The starting design is a 94-residue minibinder whose three helices lie against a largely helical stretch of a bacterial antitoxin.

Target sequence: MELNIRPSADLRNKYNEISKQCRETREAVIITVNGRGDTAVLGLQDYKQMKAELELLRTLAEAEDDVKSGRVGSMQESLDRLRESLVNRKNENV

Starting binder sequence: SPAENFKLLLAFVRDLVNAENDVEDAREALDAVDEDDEDYDDLKAELNDAAFNVGMIVIDYVEKLHKRMPKLENAKLVKKLLKQYIEDAYAVVQ

The two are predicted to dock like this:
């Protein structure tokens, strides 16, 4: 029932169970030392997702501030240029 | 709405992380063969296609964001999002 909390010995002795639990539940496993929470174990995919979400949210907040300070160039023009560059890269590497 | 924009962000980050994993997987597959292997050219093409897919996911997100927030005329945001994610993917191709 409370499987997301495990003693530190489990990290040493049952690593594969903990790893599978992280991937299947998409929740962190809390490792205790002397009955106190010490470390959180998280699946790599979930860590990547959380990090990317935070980084993107920060970038969008900065973009809102940039609007206040003025800017040059249209978003659509920048998109069109980048799309063309991307297609050119694909064609060159085929 | 803010909730709809956040849902768009979450979908994008999920797709992006999965696409980045595909680039890494294709790189590993290519690295497992010699350049004179009969599969080398096909594996290189698969790696290049994986990087292209990252670019298309990013462009698609920025287009959707722009349509939902047309006041966000920020070429700097496009440059930051597309350059960072797309250049990182193509760095793996090199």

Binder helix 1 follows the target from Q45 to L57, with L9 and F12 against target L56. Helix 2 meets target M75, L79, R83 and L86. Helix 3 reaches both regions, and a short binder strand lies beside target G73. Every structure and binding outcome described here is computed rather than measured.

The first mutant is V13A+E73F. Binder V13, in helix 1, touches target Q49, A52 and E53, while E73, in the strand, hydrogen bonds to the backbone of target M75. Predicted binding is essentially unchanged, and the starting design stays. A13 keeps target A52 and E53 but no longer reaches Q49, and F73 trades the hydrogen bond for contact with target L60. The replacements may each be harmless, or their effects may cancel.

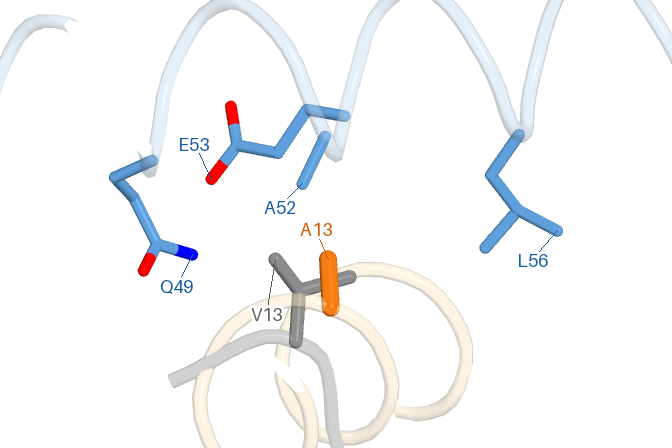
V13A beside target Q49, A52, E53 and L56, with the old side chain gray, the new one orange and target residues blue. Throughout, dashed lines are the polar contacts of just the one model drawn; the text counts only contacts that most of the models share.

K76Y replaces a helix 3 lysine that only grazes target D66. It is predicted to stabilize the complex and is carried forward. Y76 rests against target R71, and binder N74 gains contact with target M75. A broad ring probably offers the long arginine side chain a better surface than a flexible lysine does.

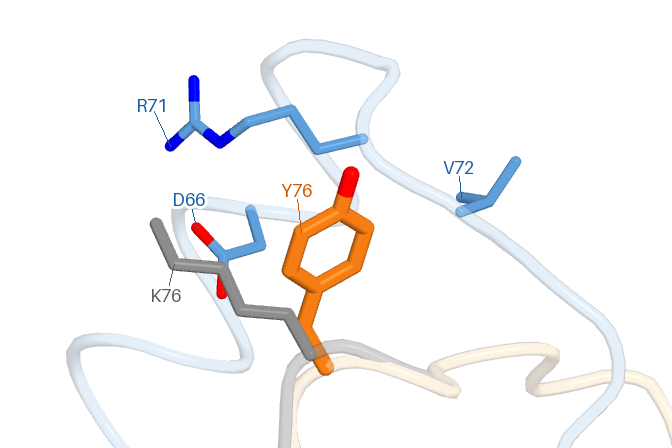
K76Y with target D66, R71 and V72.

Next comes L72K+K79Q. Binder L72, in a loop, touches target M75, while K79 in helix 3 has no consistent partner. Predicted binding is improved, and both replacements join K76Y in the best design so far. K72 only brushes target V67 and M75, and Q79 forms no lasting contact. The contacts do not explain the gain, and neither replacement can be credited alone.

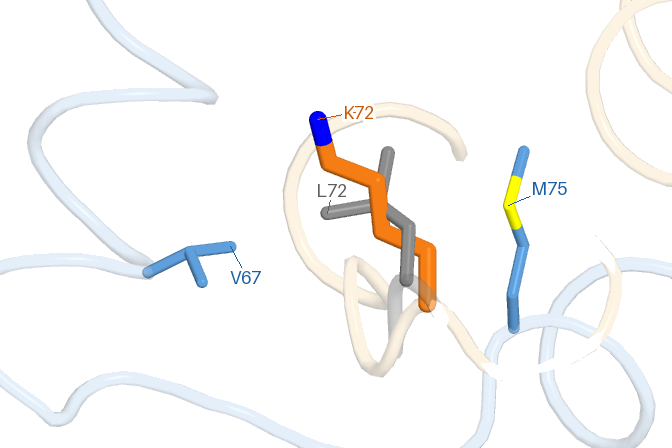
L72K near target V67 and M75.

G55K puts a long, charged side chain on helix 2, where glycine lies just within reach of target L86. The mutant is predicted to destabilize the complex greatly and is dropped. K55 contacts L86, but binder I59 loses target R83 and binder N48 loses target N93. Glycine may leave room for a close approach that lysine obstructs.

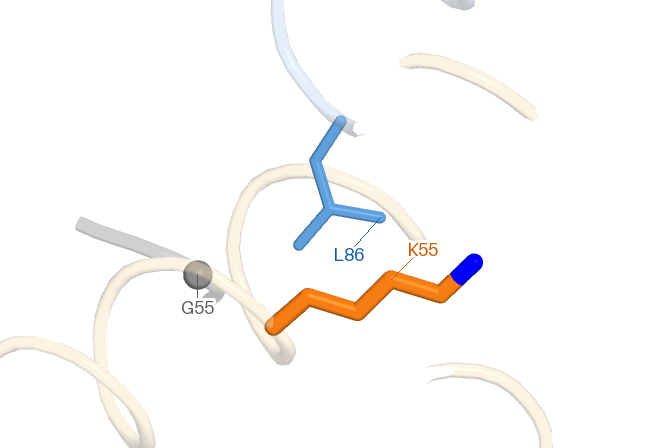
G55K facing target L86.

V17W enlarges a helix 1 residue that leans on target K48. Predicted binding is reduced, so valine stays. W17 meets target Q49 instead, the binder shifts, and its L9 leaves target L56 and L57 for L60. The indole seems too bulky to fit without displacing the helix.

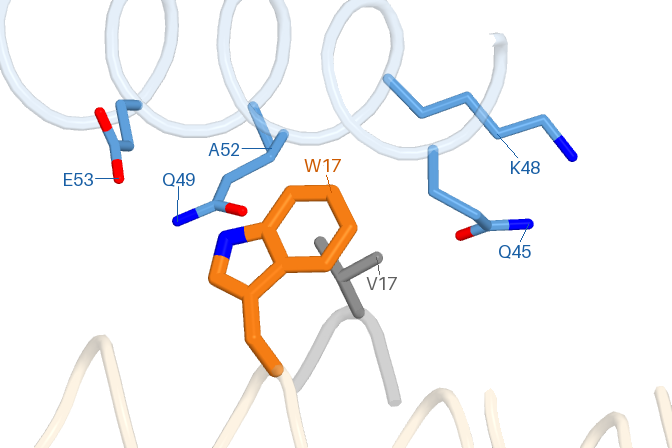
V17W among target Q45, K48, Q49, A52 and E53.

F12Y adds a hydroxyl to the helix 1 ring that covers target L56. This is predicted to destabilize the complex and is not kept. Y12 still touches L56, but binder L77 and K80 lose target L60 and A63, respectively. One likely cost is placing a polar group in a hydrophobic contact without a hydrogen-bond partner.

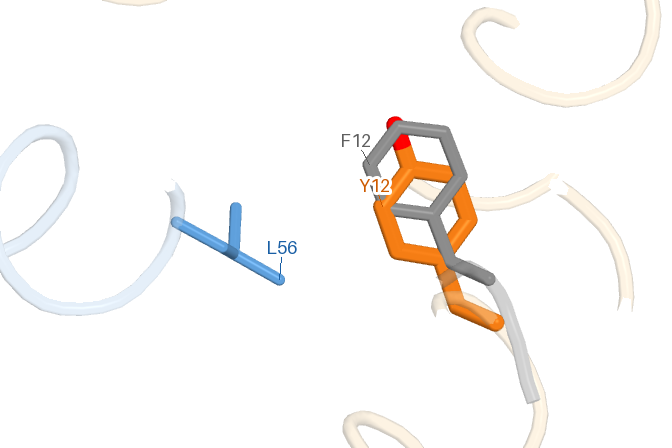
F12Y against target L56.

In G55S+L81E, both original residues make only light contact, G55 with target L86 and L81, in helix 3, with target L56 and T59. Predicted binding is reduced, and the pair is set aside. S55 finds no regular partner, and its neighbor M56 loses target L86. E81 touches T59 but brings its negative charge close to target E55. Repulsion there, crowding at binder position 55, or both could be responsible.

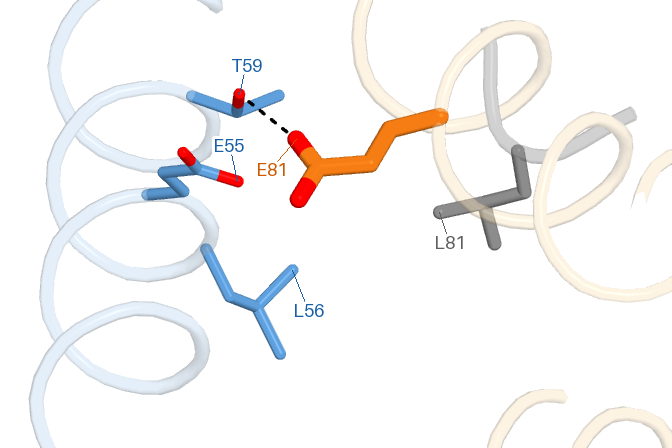
L81E with target E55, L56 and T59.

F52V shrinks the helix 2 residue that spans target L86 and K90. Predicted binding is sharply reduced, and phenylalanine is retained. V52 touches target R89 in place of those partners. The ring probably covers the leucine and the nonpolar stem of the lysine in a way that a short, branched side chain cannot.

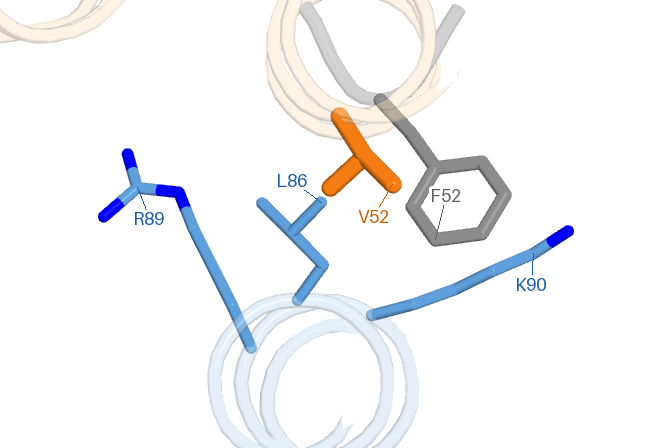
F52V beside target L86, R89 and K90.

E73L changes a strand residue that, in the best design so far, shares a backbone hydrogen bond with target G73. The replacement is predicted to destabilize the complex, so E73 remains. L73 lies against target A63 and E64 without that bond, and binder Y76 loses target R71. Leucine may draw the strand out of position. Hydrophobicity alone is a doubtful explanation, since E73F was tolerated alongside V13A in the starting design.

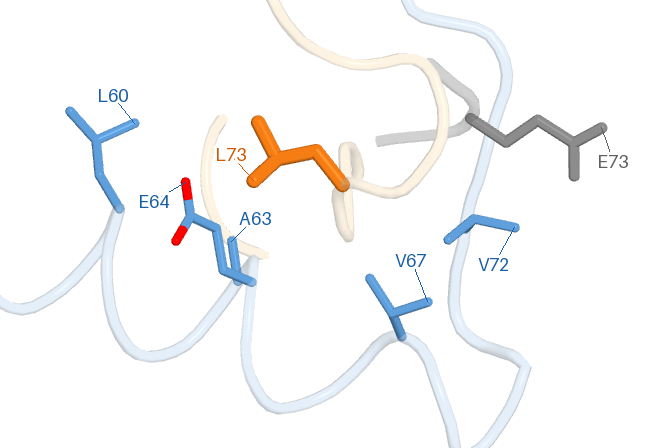
E73L with target L60, A63, E64, V67 and V72, the old binder superimposed on the new pose.

V13N places an amide where the binder's valine now touches target A52, E53 and L56. It leaves predicted binding about the same and is not adopted. N13 keeps A52 and E53 and hydrogen bonds to target Q49 and to the backbones of Q49 and E53. These bonds may only repay the cost of stripping water from the amide and giving up nonpolar contact.

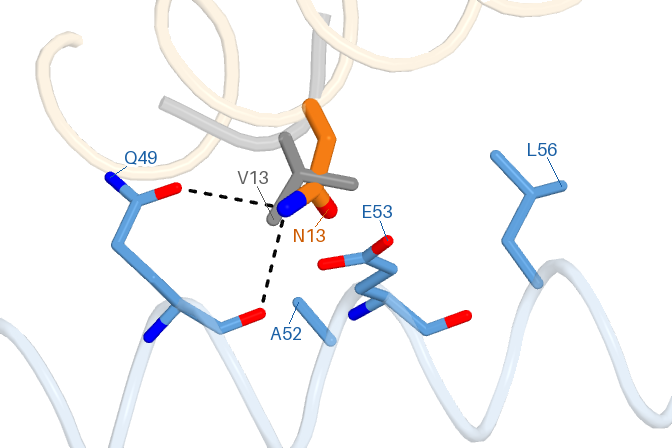
V13N among target Q49, A52, E53 and L56.

E63P replaces a helix 2 glutamate that touches target L79 and forms a salt bridge with target R83. With proline, predicted binding is reduced, and the mutant is discarded. P63 still meets L79, but the salt bridge is gone. Proline also lacks the backbone NH used in helical hydrogen bonding, so strain may add to the loss of charge pairing.

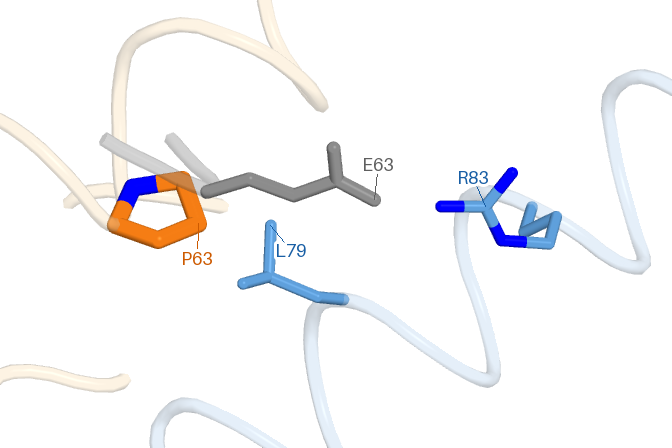
E63P with target L79 and R83.

V13H+I86M alters both the helix 1 contact with target A52, E53 and L56 and the helix 3 contact with target L82. The pair is predicted to destabilize the complex severely and goes no further. The binder cannot be placed reliably, so there are no new contacts to interpret. Histidine might be too large for a site that accepts alanine and asparagine, but I86M could equally be at fault.

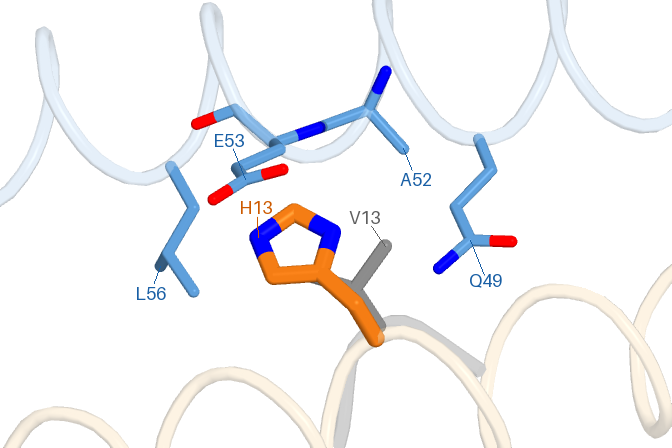
V13H shown with target Q49, A52, E53 and L56.

F52K swaps the binder ring over target L86 and K90 for a positive side chain. Predicted binding is reduced, and F52 again stays. K52 sits near the like charge of K90 and no longer covers L86, which binder M56 also loses. Because uncharged valine also fares poorly, losing the ring is the likely common cause, with repulsion a possible extra cost here.

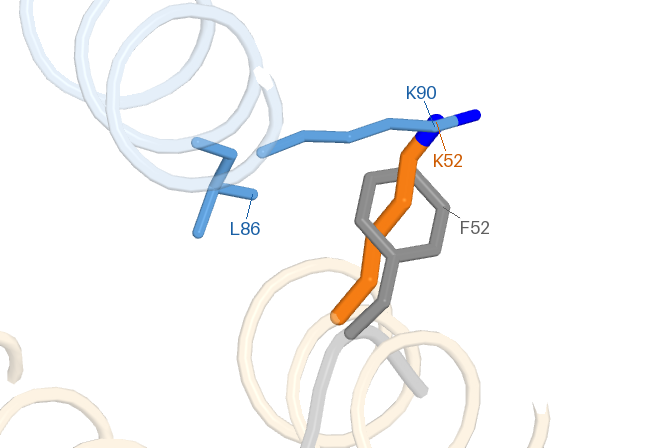
F52K beside target L86 and K90.

In L9F+A75I, the helix 1 leucine touches target L56 and L57, and the strand alanine sits against target G73, sharing a backbone hydrogen bond. Together the replacements are predicted to destabilize the complex, and neither is kept. F9 additionally reaches target E53 and L60, while binder L10 loses E53. I75 stays next to G73 without the hydrogen bond. Extra bulk at either site could disturb the fit.

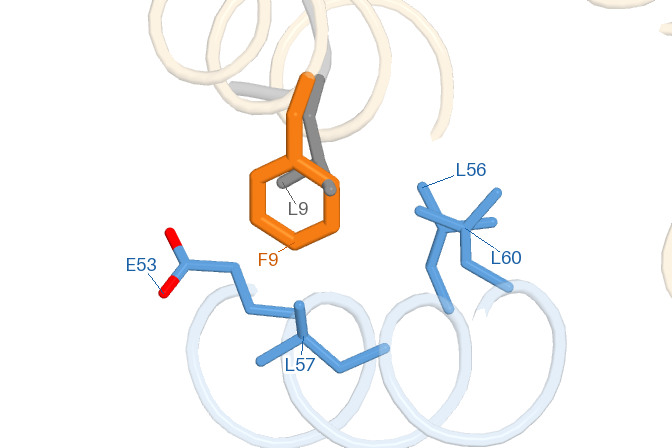
L9F among target E53, L56, L57 and L60.

L9Y+Q84I replaces the same leucine over target L56 and L57, along with a helix 3 glutamine that hydrogen bonds to target T59. Predicted binding is reduced, leaving the best design so far in place. Y9 touches target E53, L56 and L60 and hydrogen bonds to the E53 backbone, but loses L57. I84 touches T59 without a hydrogen bond. An aromatic ring may suit position 9 poorly, though neither mutant tests that alone.

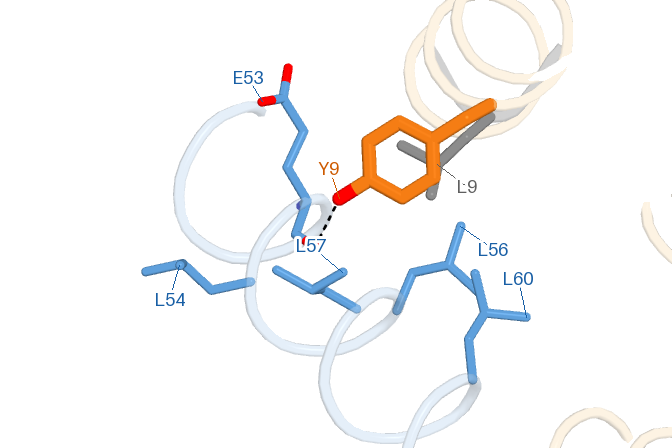
L9Y with target E53, L54, L56, L57 and L60.

K72E reverses the charge of the binder loop residue that skims target V67 and M75. Predicted binding is effectively unchanged, and K72 is retained. E72 makes only a glancing contact with M75. This suggests that the earlier gain from L72K+K79Q does not depend on a positive charge at position 72.

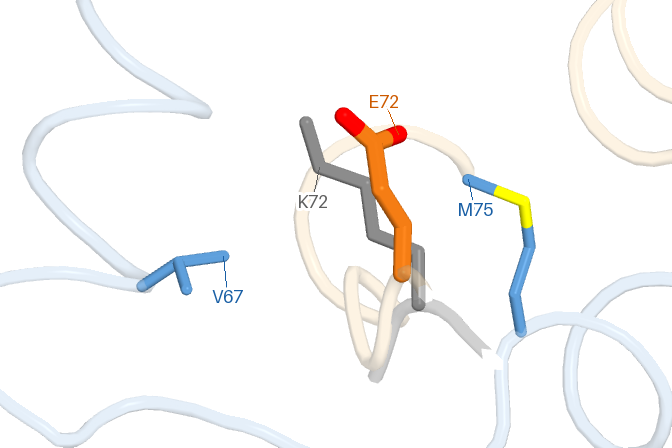
K72E near target V67 and M75.

L81K replaces the helix 3 leucine that sits loosely by target L56 and T59. It is predicted to stabilize the complex and becomes part of the best design so far. K81 forms a salt bridge with target E55 and rests on T59. Farther away, binder M69 gains contact with target M75, and binder K72 forms a backbone hydrogen bond with it. Charge pairing is the likely benefit, consistent with the poorer outcome of the mutant carrying L81E.

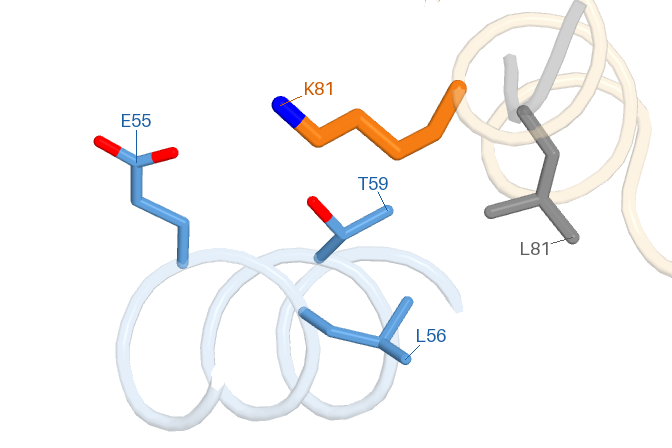
L81K with target E55, L56 and T59.

L10F enlarges a helix 1 residue lying against target E53. Predicted binding stays level, so leucine is kept. F10 touches the same glutamate and nothing new, suggesting that the ring finds no further surface to cover.

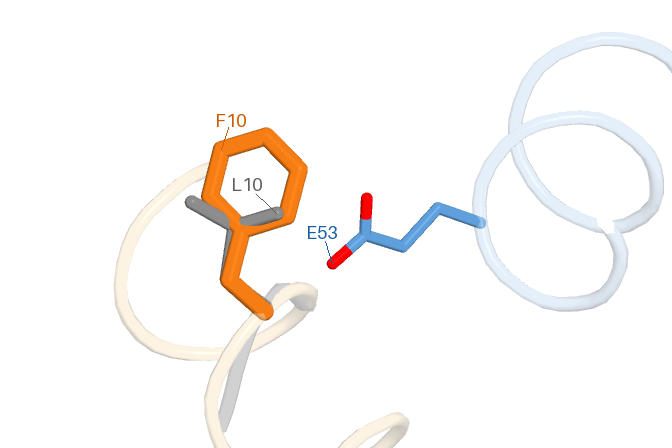
L10F against target E53.

The best design overall is the starting sequence with L72K+K76Y+K79Q+L81K. Its predicted binding is greatly improved over the start, and its interface is modelled with confidence.

Final binder sequence: SPAENFKLLLAFVRDLVNAENDVEDAREALDAVDEDDEDYDDLKAELNDAAFNVGMIVIDYVEKLHKRMPKKENAYLVQKKLKQYIEDAYAVVQ

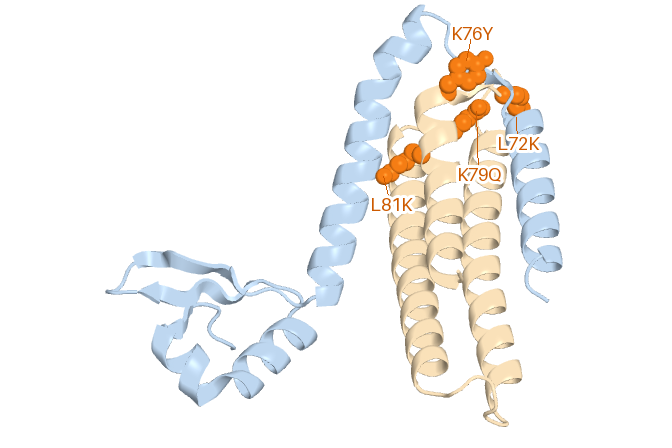
The whole final complex, with the target pale blue, the binder pale orange and the side chains that differ from the start as orange spheres.

The predictions favor a binder that covers two hydrophobic stretches of this target with closely fitting side chains. Around target L56 and L57, that means leucine at binder position 9 and phenylalanine at 12, supported by F6, with compact residues at 13 and 17. From target M75 to K90, it means phenylalanine at binder position 52, glycine at 55, and the nonpolar surface of M56, I59 and V62.

Alongside these patches, the models prefer complementary charges, with binder K81 opposite target E55 and binder E63 opposite target R83. Between the patches, they favor tyrosine at binder position 76 against target R71, and backbone hydrogen bonds from binder K72, N74 and Y76 to target M75, G73 and R71. In the final model, binder Q79 also hydrogen bonds to the backbone of target G73 and S74. Binder position 72 accepts either charge, and position 10 accepts leucine or phenylalanine.

On the binder, the predictions most clearly disfavor lysine at 55 and loss of the ring at 52. They also argue against tryptophan at 17, a hydroxyl on F12, proline at 63 and leucine at 73. The evidence against rings at 9 or 13 and a negative charge at 81 comes only from paired replacements and is less certain.